Mutating a minibinder against a gamma-butyrobetaine hydroxylase-like N-terminal domain-containing protein

Target sequence: MPLEPNQLKVDTEQQRLFLMWDDGTQKDFSHAQLRASCPCGFCRAKRLRQQDVHYPDHVAISAIYSQGYGIQICFDDGHDKGIFPWAFLKELNG

Starting binder, 63 residues: QREFIFGFPGGTIRARDGTVILEFDSGTIELPVSESREKARRYKVIPFDYDPKTRTLTINFNN

Computed backbone of the complex, before any changes:
Amino acid sequence: MPLEPNQLKVDTEQQRLFLMWDDGTQKDFSHAQLRASCPCGFCRAKRLRQQDVHYPDHVAISAIYSQGYGIQICFDDGHDKGIFPWAFLKELNG
Amino acid sequence: QREFIFGFPGGTIRARDGTVILEFDSGTIELPVSESREKARRYKVIPFDYDPKTRTLTINFNN
Repeated sequence: MPLEPNQLKVDTEQQRLFLMWDDGTQKDFSHAQLRASCPCGFCRAKRLRQQDVHYPDHVAISAIYSQGYGIQICFDDGHDKGIFPWAFLKELNG
Repeated sequence: QREFIFGFPGGTIRARDGTVILEFDSGTIELPVSESREKARRYKVIPFDYDPKTRTLTINFNN
């Protein structure tokens, strides 16, 4: 499987997403960091245009859907376009 | 009432205060958190655990 972790934890109280891979790699992201790093075409276009991309500090994940090669992350600000490949998450600084 | 949703092929897991709701094409099962892991294996749901005190849903892949 393409870089699938062995475990995912969603902490909705402290707004953390924790991932662990078989090789011992561990990642711990805030939900706000994930929202700011969303790789969808819309968010990428905003970053390329150098538009001020400010997301609320309080944004939280409301749902995650497995896509095999990664996860779709839905946020409580209504943004649901972000599909985060496992490789992307493993490379993201956290 | 806040809830968190995890979707996988074959169904969804909805984590609420004190309970977990498993949704399938064939129906819906509401479980107390204390029974959720054992029932997940019986119903061929992805292995998971939910701790309502920390409001943390854990998904175990590859098991």

The site on this gamma-butyrobetaine hydroxylase-like N-terminal domain-containing protein is built around two strands. Target residues S62 to S66 pair with binder strand 1 through backbone hydrogen bonds, while target N6 to D11 and the adjoining T12 pair with binder strand 6 and the loop after it. Among the side chains, binder F4 lies against target V10, T12 and I61 to I64, and binder F61 rests among target E4 to L8 and the helix residue W86. All structures and binding effects here come from computation rather than measurement.

1. F6V ranks worse than the starting design, which remains the running best. Binder F6, in strand 1, leans against target I64, whereas valine only grazes it. Binder F4 also loses contact with target A63, and binder I59 with target L8, so the large ring may support the fit of both strands.

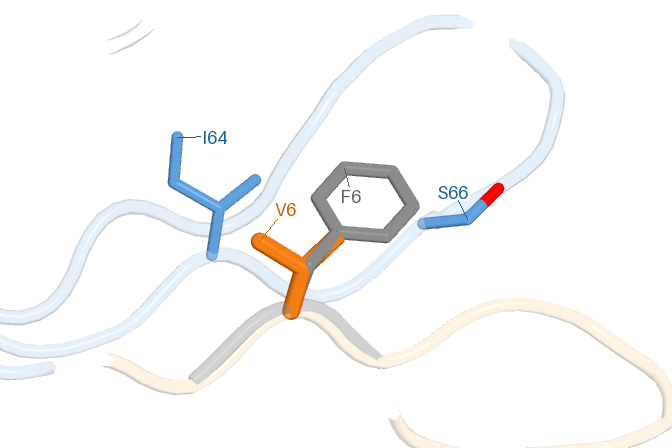
F6V beside target I64 and S66, with the old side chain in gray, the new one in orange and target residues in blue. In every panel, a dashed line is a polar contact in that particular model; only those that persist from model to model count as bonds in the text.

2. I59K and F61V together have a strongly negative predicted effect. Binder I59, in strand 6, meets target L8 through both backbone and side chain, and F61 covers the neighboring patch. With both replaced, the binder cannot be placed reliably. Adding a charge while removing an aromatic ring plausibly spoils this nonpolar contact, but the pair does not show how much each mutation costs.

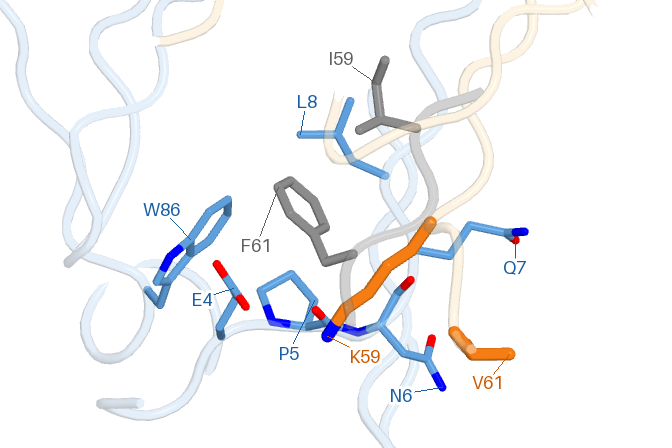
I59K and F61V laid onto the earlier design's pose, with target E4 to L8 and W86.

3. F61V alone ranks worse. Valine keeps the backbone hydrogen bond to target N6 and still touches that residue, but it appears too short to reach target E4, P5, Q7, L8 and W86. The penalty is milder than for the double mutation, which suggests that I59K adds damage of its own.

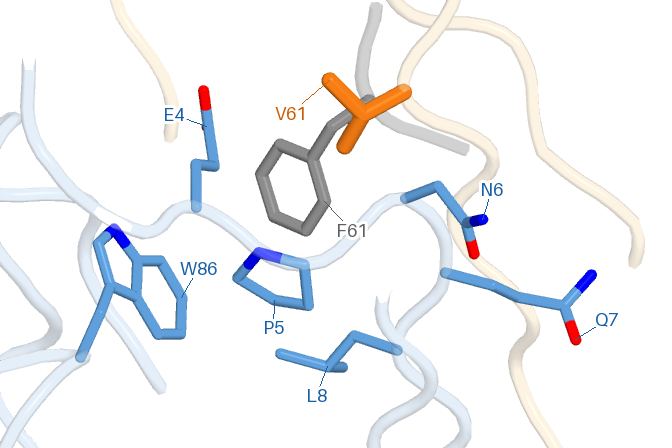
F61V among target E4 to L8 and W86.

4. With V33A the predicted effect is positive, and this variant becomes the running best. Position 33 lies in a binder loop, and neither valine nor alanine makes a lasting contact with the target. The interface contacts do not explain the gain.

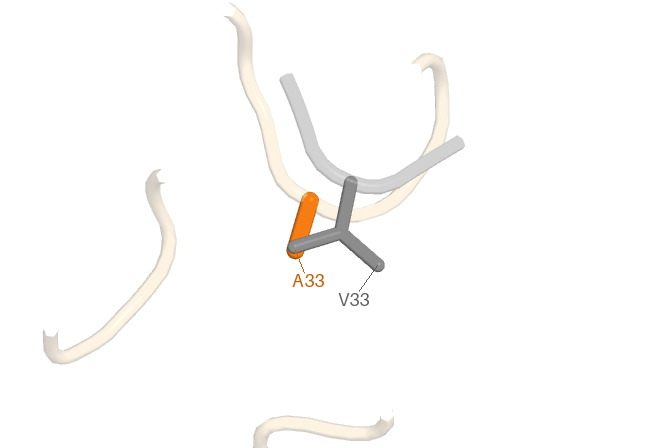
V33A, with no target residue near enough to draw.

5. Combining I5Y with F61L gives a variant that ranks worse than the running best. In strand 1, tyrosine preserves the backbone bonds to target S62 and I64 and the contact with A63, but loses target Y65. Leucine at binder position 61 keeps the backbone bond to target N6 and reaches E4, P5 and W86, yet no longer lies against N6, Q7 and L8. Either loss could account for the result.

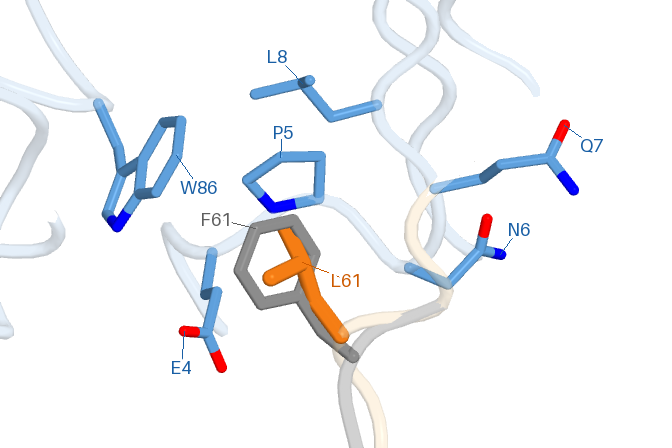
F61L among target E4 to L8 and W86.

6. I59R ranks far worse. Where isoleucine sits against target L8, arginine leaves the binder without a dependable modelled position. Both variants with a long, positively charged residue here fare very poorly, so the likely requirement is a nonpolar partner for the target's leucine.

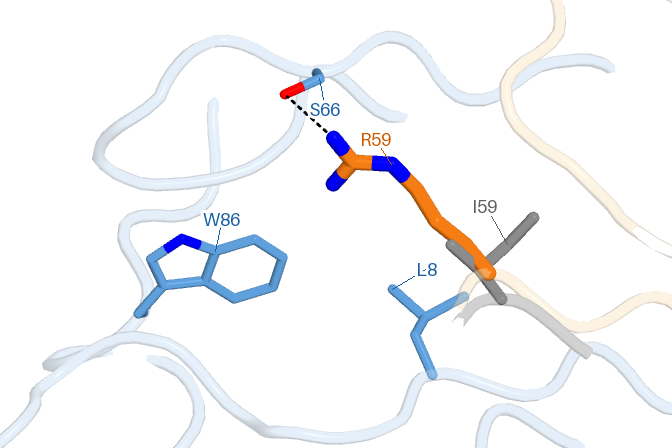
I59R near target L8, S66 and W86.

7. K39V leaves the ranking essentially unchanged and is not carried forward. This position in binder helix 1 has no persistent contact with the target before or after the mutation, which fits the neutral result of removing its charge.

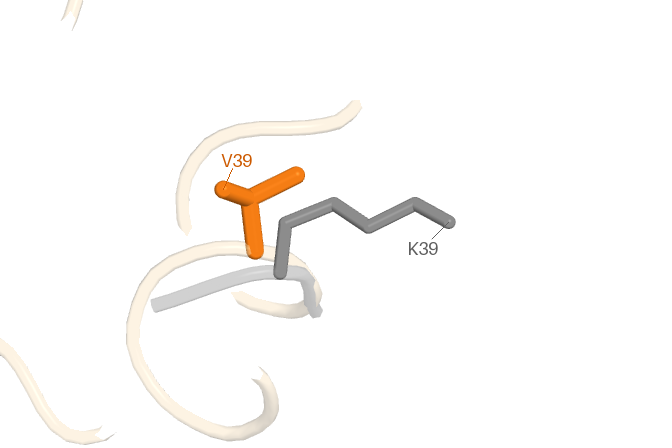
K39V, with no target residue within drawing distance.

8. The predicted effect of G7Y is strongly negative. Binder G7, in strand 1, forms backbone hydrogen bonds with target I64 and S66, and the tyrosine variant yields no trustworthy bound arrangement. Glycine has no side chain and unusual backbone freedom, and either property may help the strands pair here.

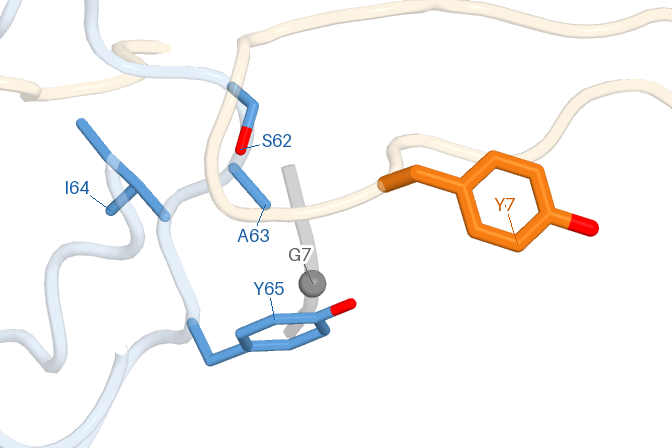
G7Y laid onto the earlier design's pose, with target S62, A63, I64 and Y65.

9. G18D plus F24M ranks better, and both mutations join V33A in the running best. Binder position 18 is in a loop and position 24 is in strand 3, and neither engages the target steadily in either form. An effect on the binder's own fold is possible, but the contacts offer no explanation, and neither mutation can be credited separately.

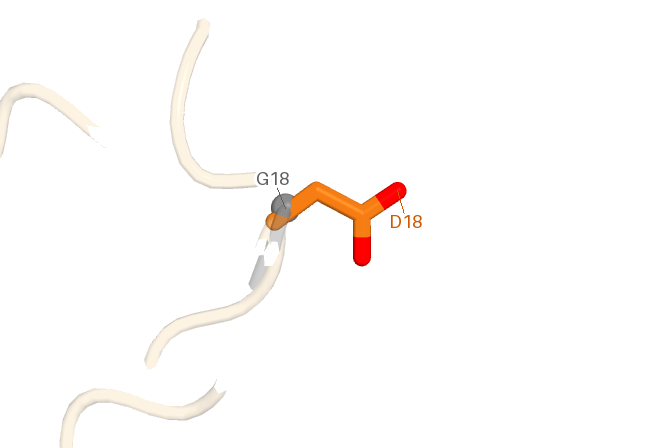
G18D, with no target residue close enough to show.

10. G7M with T58W ranks far worse. Methionine retains the backbone bonds to target I64 and S66 and now touches target Y65, which binder I5 loses. In strand 6, threonine contacts target Q7 and K9, whereas tryptophan gives up K9 and adds a hydrogen bond to Q7. Meanwhile binder N60 loses its own bond to target Q7, and binder T56 picks up target K9. Given G7Y, a bulky residue at position 7 is a reasonable suspect, although T58W may contribute.

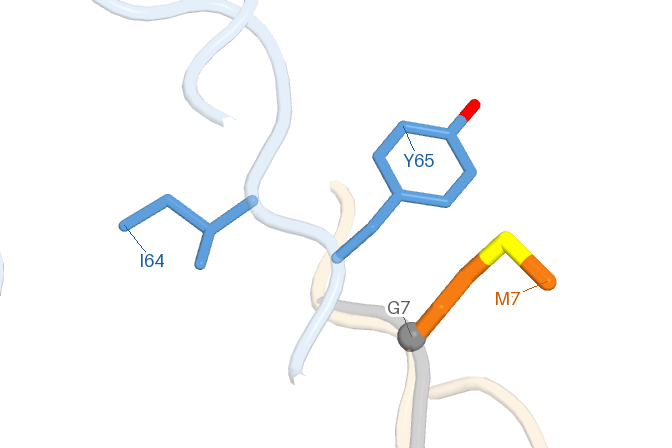
G7M beside target I64 and Y65.

11. F6N has a large negative predicted effect. The ring that covers target I64 gives way to a small polar amide, and no reliable complex emerges. Valine, smaller but still nonpolar, carries a milder penalty in its own comparison, so both size and hydrophobicity seem to count at binder position 6.

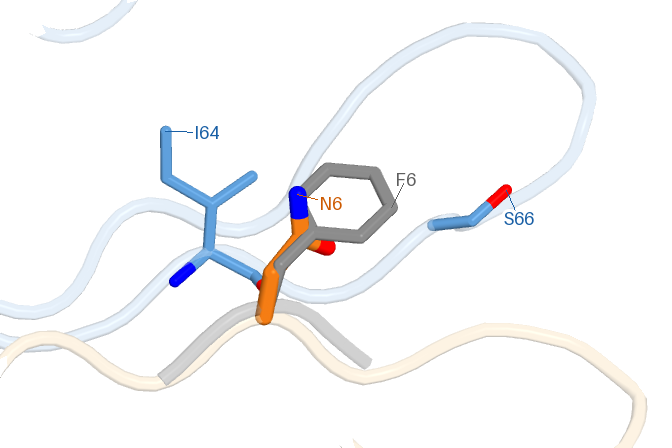
F6N beside target I64 and S66.

12. L31A ranks better and is added to the running best. Neither leucine nor alanine at this position in binder strand 4 holds a contact with the target. Elsewhere, binder T56 gains contact with target K9. The smaller side chain might let strand 6 settle differently, though that link is only an inference.

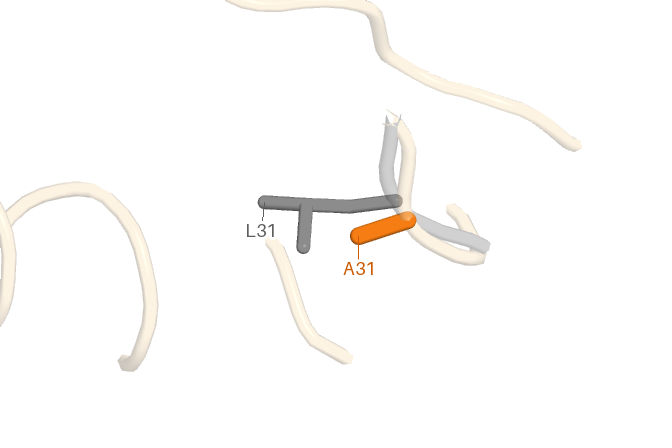
L31A, with no target residue near enough to appear.

13. For R55N the predicted effect is about neutral, and the running best keeps arginine. Asparagine in strand 6 preserves the backbone-mediated hydrogen bonds to target T12 and still lies against target E13. The salt bridge to E13 disappears, as does the contact between binder T56 and target D11. The charge pair apparently adds little, as is common where water competes for charged groups.

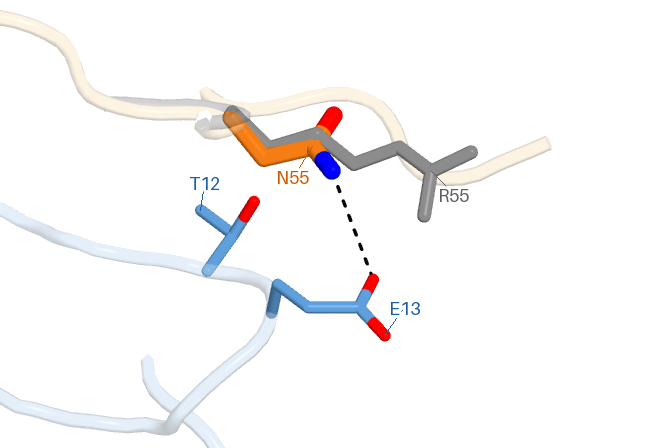
R55N next to target T12 and E13.

14. F61E ranks worse. The ring's broad contact and the backbone bond to target N6 are lost, and the new carboxylate sits near the negative charge of target E4. Repulsion may add to the cost, but valine also ranks worse here, so the missing ring is probably the shared cause.

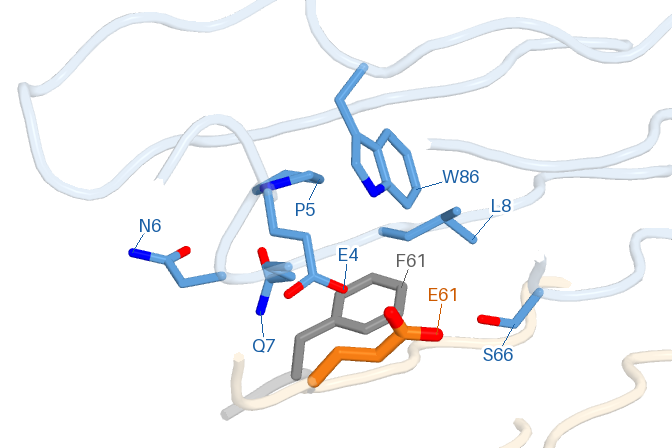
F61E with target E4 to L8, S66 and W86.

15. N62F ranks about level with the running best and is not kept. Binder N62, in the terminal loop, only brushes target N6, while phenylalanine rests against target E4. The new contact brings no clear predicted benefit, perhaps because glutamate offers a ring little nonpolar surface.

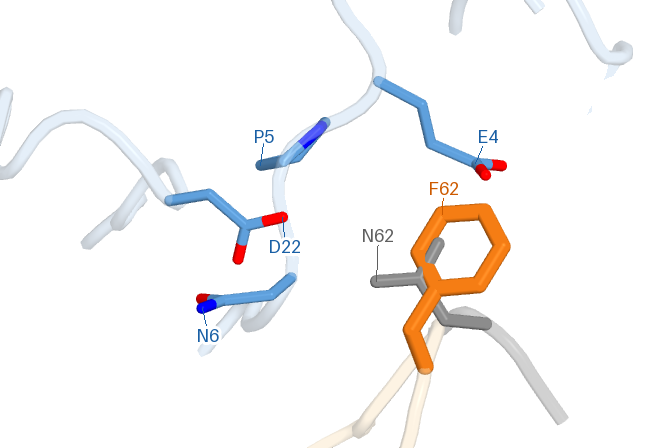
N62F near target E4, P5, N6 and D22.

16. T58E makes no appreciable difference to the ranking, so threonine stays. Glutamate maintains the strand 6 contacts with target Q7 and K9 and adds a hydrogen bond to Q7, which may simply replace a bond to water. This tolerance fits the suspicion that G7M drives the result of variant 10, though it does not clear tryptophan.

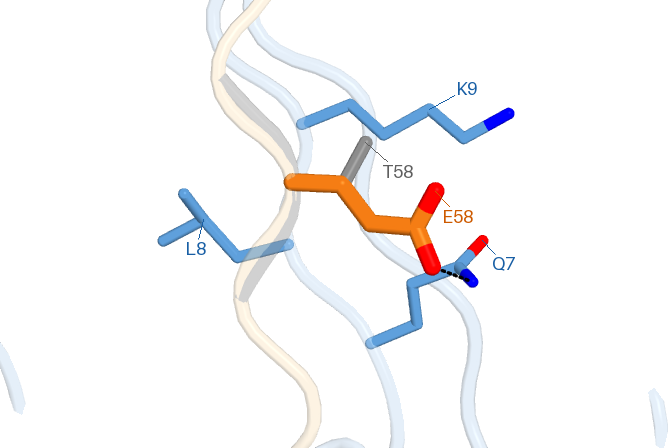
T58E alongside target Q7, L8 and K9.

The best design overall is variant 12, which carries G18D, F24M, L31A and V33A. It ranks far better than the start, and its interface is predicted with confidence.

Final sequence: QREFIFGFPGGTIRARDDTVILEMDSGTIEAPASESREKARRYKVIPFDYDPKTRTLTINFNN

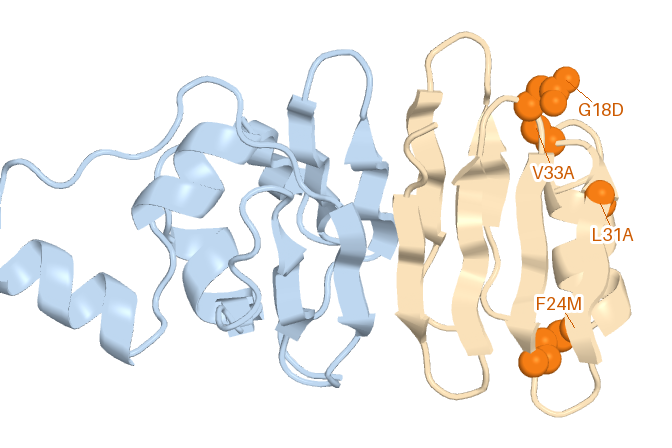
The whole final complex, with the target in pale blue, the binder in pale orange and the side chains that differ from the start as orange spheres.

For this target, the predictions favor a binder that pairs backbone to backbone along both target strands and backs that pairing with well-fitted nonpolar side chains. That means a large hydrophobic ring at binder position 6 against target I64, a nonpolar residue such as isoleucine at 59 against target L8, and phenylalanine at 61 spanning target E4 to L8 and W86. Glycine is favored at binder position 7. Binder F4 and I5 also contact the target broadly, but F4 is never varied and I5 never alone.

The polar positions look more forgiving, with asparagine tolerated at binder 55, glutamate at 58 and even phenylalanine at 62, all without gain. The predictions disfavor bulk at 7, positive charge at 59, and smaller or polar residues at 6 and 61. Every improvement comes from positions with no steady target contact, so the favored design keeps the interface residues intact and adjusts the scaffold behind them.